# Fitting a minibinder to a Nocardia AMP-binding protein

How does a small helical protein grip a surface that is both oily and charged? This site on a Nocardia AMP-binding protein sets valines, methionine and tyrosine among arginines and backbone polar groups. Nonpolar surface favors burial, while polar groups need partners to replace the water they lose.

Target, possibly a single domain: ARVNRLARTLIARGVGPEDRVALALRRGVDLVVAMYAVARAGGAYVPVDPDQAAERTDYILRTAAPVLVLTDRATGFTSDIAPVLAVDGAEVAVTPPAPVTDADRL

Starting 75-residue binder: SIDELYEISKIFKEEVYPEIKNEELKKRVMKLLKKIRDFYDKYGDEEEYSEEVEDEIDELYDGLIKSLNEVIFNN

Structure prediction before any mutation:
């Protein structure tokens, strides 16, 4: 259910096959959910270590130019470079978990 | 933690496993999920683990990540 909710949220935000989505998440459940959800939405994930210095993470984000950064509430990653969405936040939680189909992808 | 590993394995079983088309990969994932469940049944009630148990948690997690990448890129 979580993977589908996040994938549908990503699609609704316009994530498609040419888009990169940065994953500013620590090892754990949320990272696994995010990895598969980005793939299910049709995008490409880019891992970002959220515990590195801001100068390093800013450099990675500027270079990768992701359309969105995924974090979670425990990690709390923030950035001025790209929009940030918490995978366990309200926007994702209220999204229906219906299976993603080929017709849903952009 | 072992609770987190187990939660990841449930997500795999419910949301990833049904979509695996490669039969060899599907069998390998099923074996990994069973191994994690058995591991959780054995150690899941403990509040502290030996270094060896913690190392196994990490190995099982890494196995799931490797399998996930294979599903994403080689399914």
């Amino acid at each position: 259910a979580r993977v589908n909710r996040l994938a549908r949220t990503l699609i609704a935000r316009g994530v498609g096959p040419e888009d990169r989505v940065a994953l500013a998440l620590r090892r754990g459940v949320d990272l696994v959910v995010a990895m598969y959800a980005v793939a299910r939405a049709g995008g490409a994930y880019v891992p970002v270590d959220p515990d590195q210095a801001a100068e390093r993470t800013d450099y990675i984000l500027r270079t990768a130019a992701p359309v969105l950064v995924l974090t979670d509430r425990a990690t709390g990653f923030t950035s001025d470079i790209a929009p940030v969405l918490a995978v366990d936040g309200a926007e994702v939680a209220v999204t229906p978990p219906a299976p993603v189909t080929d017709a849903d992808r952009l | 933690s072992i609770d987190e590993l187990y939660e990841i394995s449930k997500i795999f079983k419910e949301e990833v496993y049904p979509e695996i088309k490669n039969e060899e990969l599907k069998k390998r994932v099923m074996k990994l999920l069973k191994k994690i469940r058995d591991f959780y049944d054995k150690y899941g009630d403990e509040e502290e683990y030996s270094e060896e148990v913690e190392d196994e948690i990490d190995e099982l997690y890494d196995g799931l990540i490797k399998s996930l990448n294979e599903v994403i890129f080689n399914n």

All structures and binding outcomes here are predictions, untested by experiment. Every change is made in the binder, and each variant is compared with the template, the best design so far.

## Around the target's Tyr36

What happens to binding in the E19D, F39L, N69Q variant? The binder's Glu19 hydrogen-bonds to the target's Tyr36 and forms a salt bridge with Arg40. Its Phe39 has no steady target contact, and its Asn69 hydrogen-bonds to the target's Tyr45.

Binding likely goes up, and this variant becomes the template. Asp19 keeps both polar links and also packs against Tyr36, perhaps because a shorter acid fits more snugly. Leu39 stays out of the interface and Gln69 only grazes it, while the binder's Ile72 gains contact with the target's Met35, and Phe73 with Tyr45. No single change can claim the gain.

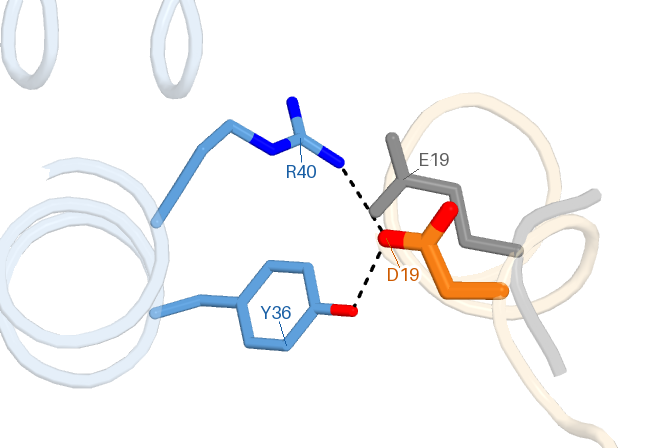
E19D beside the target's Tyr36 and Arg40, with the old side chain gray, the new one orange and target residues blue. Here and below, any dashes link polar atoms that lie close in one sampled model; the text counts only contacts that most of the models share.

Could L68D with I72E give a tighter hold? Leu68 rests on the target's Val32, Met35 and Tyr36, and Ile72 on Met35, Tyr36 and Ala39.

No, the predicted hold is far looser, and no reliable bound arrangement emerges. Burying two carboxylates against this nonpolar patch probably costs too much.

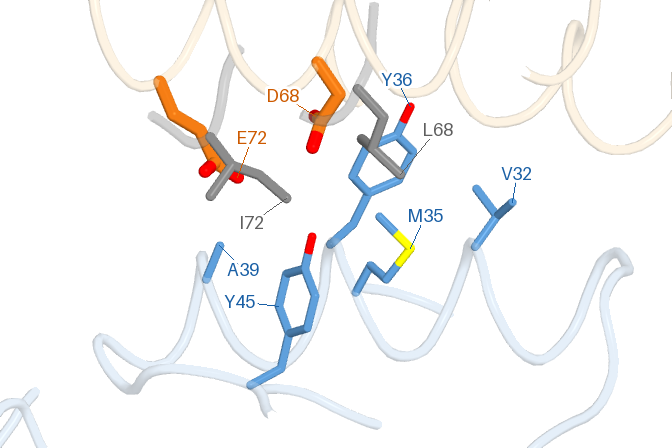
L68D and I72E with the target's Val32, Met35, Tyr36, Ala39 and Tyr45.

Do E15N, L68Q and I72R help or hurt? Besides those two hydrophobic residues, they replace Glu15, which hydrogen-bonds to the target's backbone from Ala1 through Asn4, packs on Ala1 and Val3, and pairs with Arg40.

They hurt predicted binding severely, leaving the binder's placement uncertain. Asparagine lacks glutamate's charge and reach, and the other changes put polar groups on the oily patch. Either could be responsible.

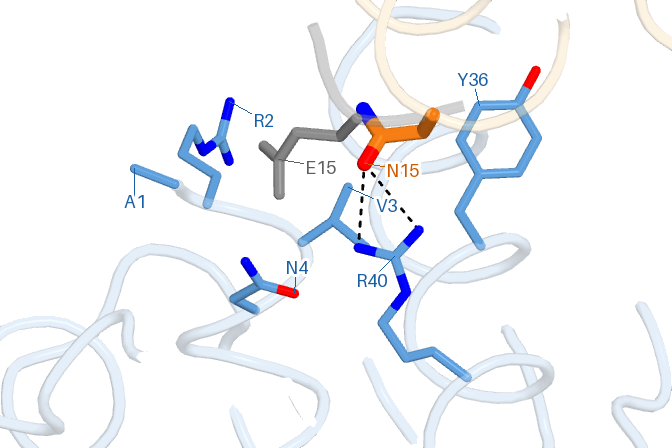
E15N with the target's Ala1 through Asn4, Tyr36 and Arg40.

True or false: the D62H, I65V, L68F variant would outperform the template. Asp62 forms a salt bridge with the target's Arg27, Ile65 brushes Val32 and Met35, and Leu68 sits against both and Tyr36.

False, it is predicted to underperform badly. His62 has no lasting contact, Val65 remains marginal, and Phe68 keeps Val32 and Tyr36 but loses Met35. A broken ion pair and an ill-fitting ring may both contribute.

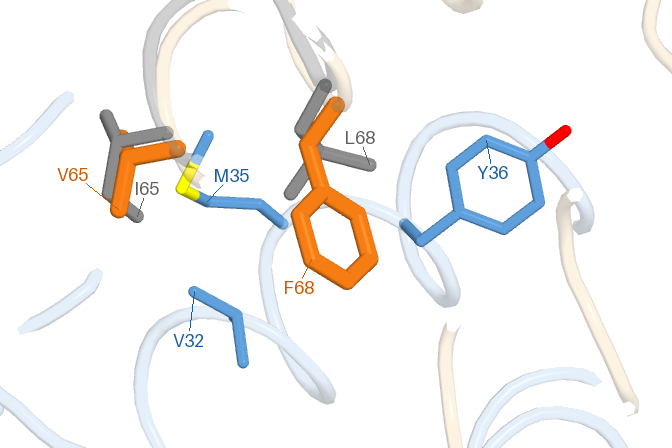
L68F and I65V beside the target's Val32, Met35 and Tyr36.

## Arg40, Gly28 and the start of the target chain

Does D19N with Y61W improve binding, or is it a liability? Asp19 engages the target's Tyr36 and Arg40, while Tyr61 packs on Arg27 and Gly28 and hydrogen-bonds to the Gly28 backbone.

The pair is a large predicted liability. Neutral Asn19 keeps only the hydrogen bond to Tyr36. Trp61 reaches Val32 but gives up the bond to Gly28, and that extra packing apparently cannot repay the lost polar links.

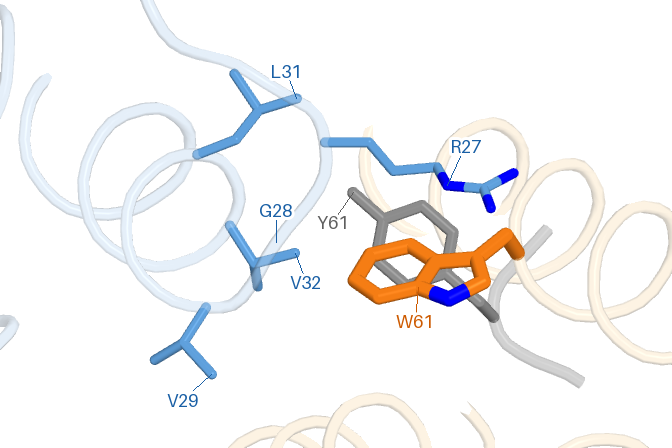
Y61W with the target's Arg27, Gly28, Val29, Leu31 and Val32.

What happens to binding with E4F, E15V and V71Y? Glu4 touches the target's Val29 and hydrogen-bonds to its backbone, Glu15 links the chain's start to Arg40, and Val71 leans on Tyr36.

It likely drops sharply, and the complex cannot be modelled with confidence. Neither phenylalanine nor valine can make the glutamates' side-chain hydrogen bonds, and Tyr71 may crowd its neighbors.

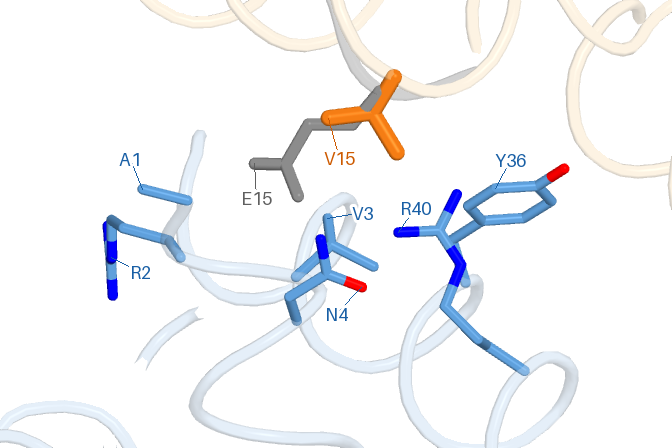
E15V, overlaid on the earlier design's pose, with the target's Ala1 through Asn4, Tyr36 and Arg40.

Could I11N with E15V tighten the grip? Ile11 packs on the target's Val33, and Glu15 supplies its network of polar bonds.

No, the modelled grip is much looser. Val15 touches Val3 and Tyr36 but makes none of those bonds, and Asn11 merely skims Val29, Val32 and Val33. The binder's Glu4, Glu7 and Ile8 also lose packing, suggesting that its first helix sits less well.

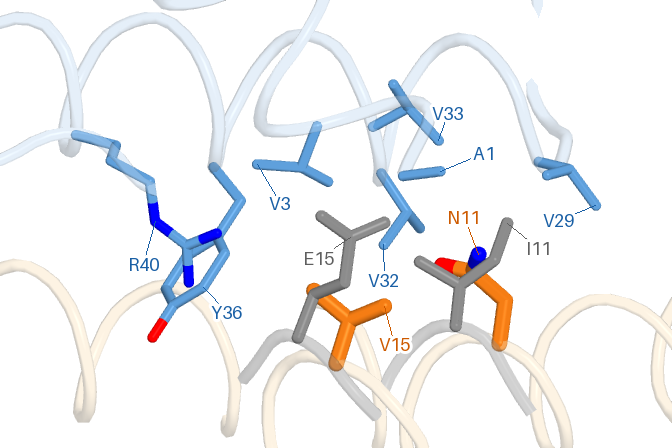
E15V and I11N with the target's Ala1, Val3, Val29, Val32, Val33, Tyr36 and Arg40.

Do E15S, L68Y and V71N help or hurt? Glu15 bonds to the target's opening residues, while Leu68 and Val71 both contact its Tyr36.

They are predicted to hurt greatly, with no dependable docking. Serine is probably too short to stand in for glutamate, and the other changes bring bulk and polarity to a nonpolar contact.

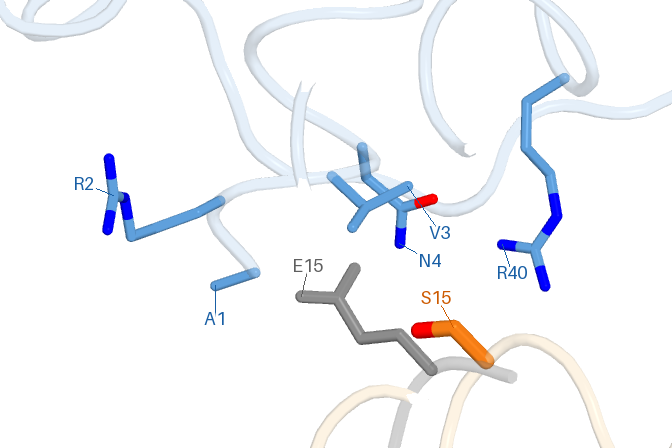
E15S with the target's Ala1 through Asn4 and Arg40.

True or false: E4Q, E15I and I72F would beat the template. Both glutamates bond to target backbone, and Ile72 covers Met35, Tyr36 and Ala39.

False, the variant is expected to fall far short, and its position on the target is unresolved. Ile15 offers backbone NH groups no side-chain partner, a plausible cause, though the other changes may share the blame.

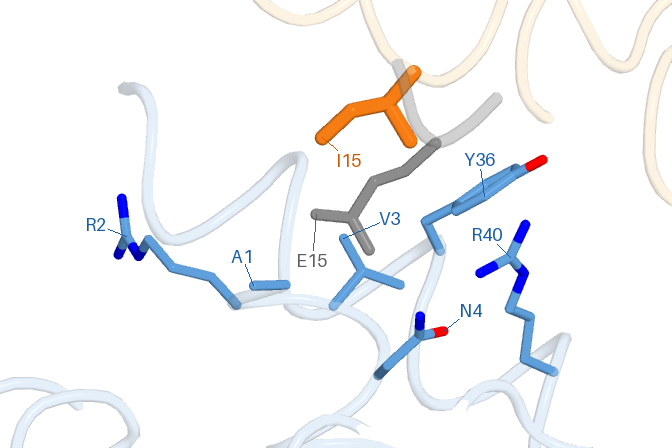
E15I with the target's Ala1 through Asn4, Tyr36 and Arg40.

Does E15D with D19E improve binding, or is it a liability? Both original acids pair with the target's Arg40, and the swap preserves their charges.

It is a predicted liability, though milder than the preceding ones. Asp15 keeps Val3 contact and a bond from its own backbone to Arg40, but loses the salt bridge and the bonds to the target's backbone. Glu19 keeps its polar links but stops packing on Tyr36. Length therefore seems to matter as well as charge.

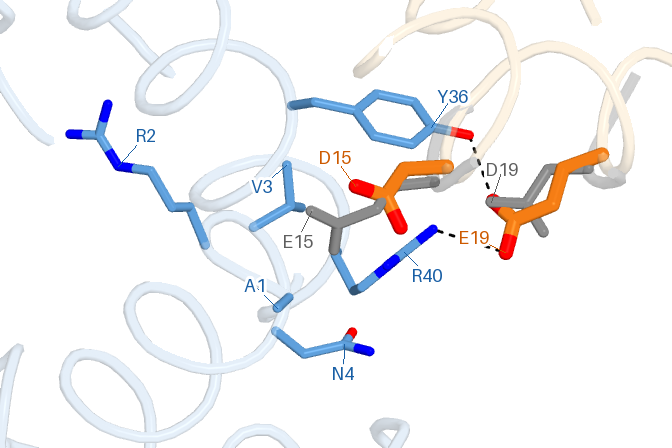
E15D and D19E with the target's Ala1 through Asn4, Tyr36 and Arg40.

## The target's surface from Arg27 to Tyr45

What happens to binding with E7Q, I8L and V16N? Glu7 touches the target's Val29, Ile8 lies across Gly28, Val29 and Val32, and Val16 meets Tyr36.

It likely falls steeply, and no convincing complex forms in the model. Placing polar Asn16 against the ring is one possible cause, and leucine's different branching at position 8 is another.

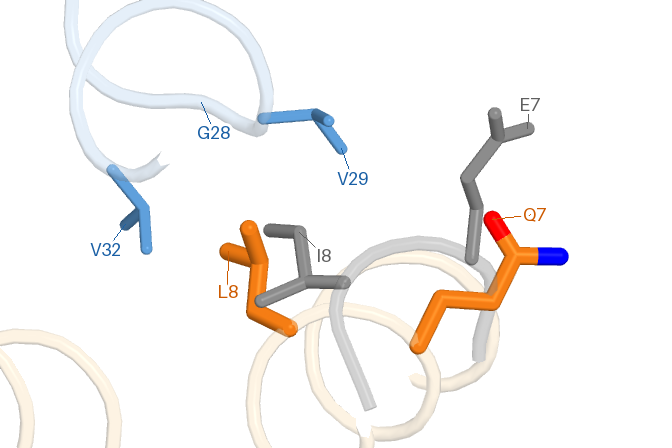
I8L and E7Q beside the target's Gly28, Val29 and Val32.

Could E4V with I72S strengthen the hold? Glu4 bonds to the backbone of the target's Val29, and Ile72 packs on Met35, Tyr36 and Ala39.

No, the predicted hold is looser. Val4 hardly reaches Gly28 and Val29, Ser72 only brushes Tyr36 and Ala39, and the binder's Phe73 leaves Tyr45. Smaller side chains probably leave both ends of the interface underfilled.

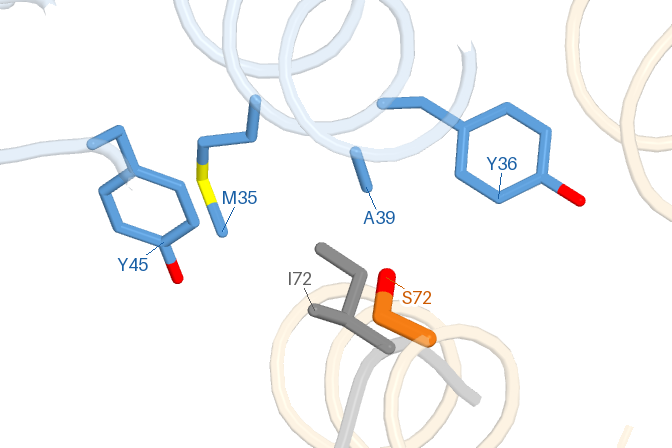
I72S with the target's Met35, Tyr36, Ala39 and Tyr45.

Do I11L, Y61W and D62Q help or hurt? Ile11 contacts the target's Val33, Tyr61 bonds to Gly28, and Asp62 pairs with Arg27.

They hurt predicted binding. Leu11 keeps Val33, but Trp61 again gains Val32 while losing the backbone bond, and Gln62 barely meets Arg27. The missing polar links are the likeliest explanation.

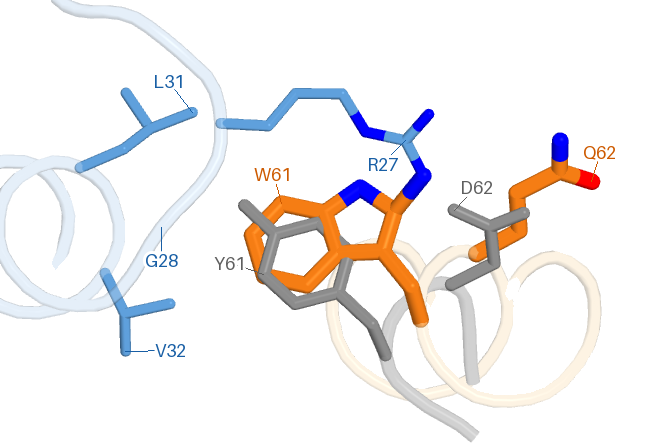
Y61W and D62Q with the target's Arg27, Gly28, Leu31 and Val32.

True or false: L68D, Q69M and F73Y would outperform the template. Leu68 packs on the target's Val32, Met35 and Tyr36, Gln69 grazes Met35 and Tyr45, and Phe73 rests on Tyr45.

False, the variant is predicted to do far worse. Asp68 scarcely touches leucine's former partners, Met69 stays peripheral, and Tyr73 has no steady contact. A charge facing the hydrophobic patch is again a likely culprit.

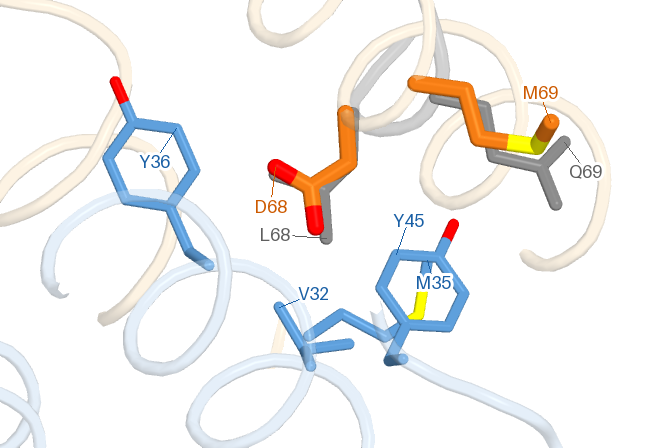
L68D and Q69M with the target's Val32, Met35, Tyr36 and Tyr45.

Does E15P with L68F improve binding, or is it a liability? Glu15 holds the start of the target chain, and Leu68 sits on its nonpolar patch.

It is a severe predicted liability, with no trustworthy binding geometry. Proline removes the carboxylate and may kink the first helix, while phenylalanine may again fit poorly.

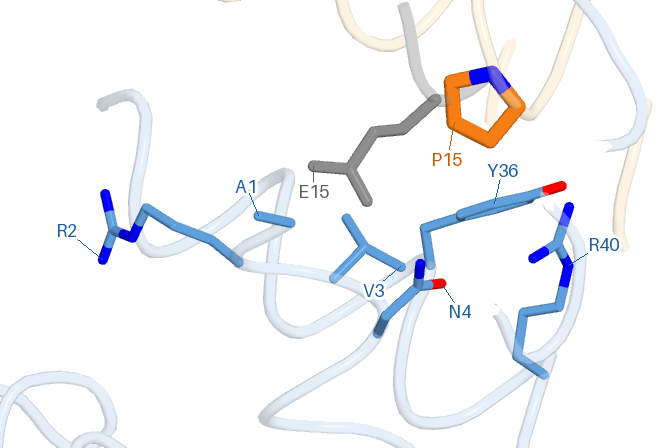
E15P with the target's Ala1 through Asn4, Tyr36 and Arg40.

What happens to binding with E7D and I8V? Glu7 packs on the target's Val29, and Ile8 on Gly28, Val29 and Val32.

It likely goes up, and both changes enter the template. Asp7 only grazes Val29, and Val8 keeps Gly28 and Val29 but releases Val32. The binder's Ile11 shifts from Val33 to Val29, Ile65 packs on Met35, and Gln69 hydrogen-bonds to Tyr45. Shorter side chains may let the helices settle differently, but other contacts vanish too, so the gain is not clearly explained.

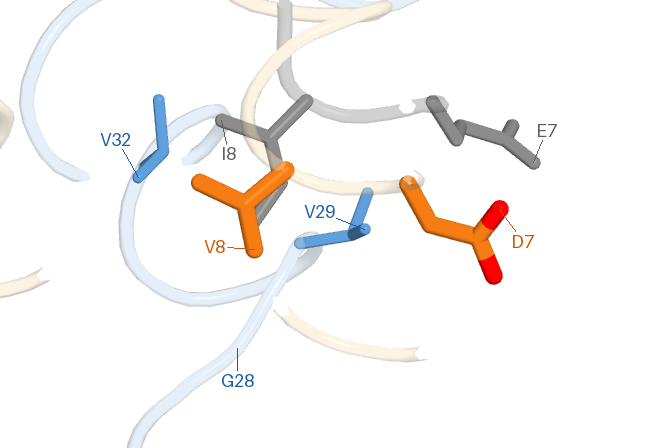
I8V and E7D beside the target's Gly28, Val29 and Val32.

## The whole interface

The best design carries E7D, I8V, E19D, F39L and N69Q. It is predicted to bind far better than the starting design, with a confidently modelled interface.

Its sequence: SIDELYDVSKIFKEEVYPDIKNEELKKRVMKLLKKIRDLYDKYGDEEEYSEEVEDEIDELYDGLIKSLQEVIFNN

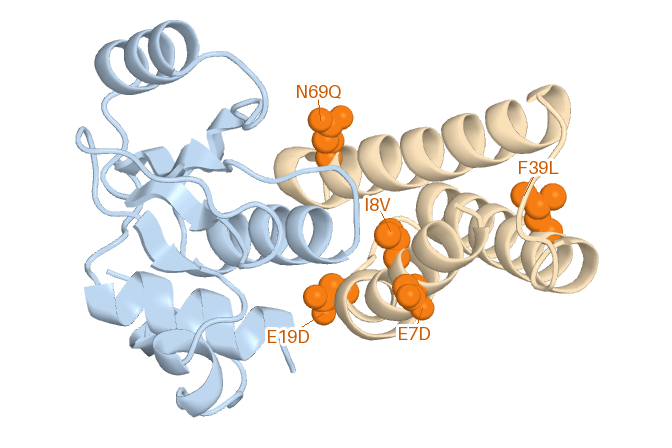
The final complex, with the target pale blue, the binder pale orange and side chains that differ from the start as orange spheres.

Because changes always came in groups, preferences at single positions remain inferences. The predictions favor aliphatic side chains over the target's Val32, Met35, Tyr36 and Ala39, chiefly the binder's Leu68 and Ile72, supported by Val16, Ile65 and Val71. Compact Val8 and Ile11 suit the target's Val29.

Around this core, they favor well-placed polar groups on the binder: Glu15 reaching the target's first backbone groups, Asp19 meeting Tyr36 and Arg40, Tyr61 bonding to Gly28, and Gln69 to Tyr45. Acids near Arg27 also appear useful, with Asp58 making that salt bridge in the final design. The predictions argue against replacing Glu15, neutralizing positions 19 or 62, trading Tyr61 for tryptophan, and putting polar, charged or aromatic side chains at 68 or 72.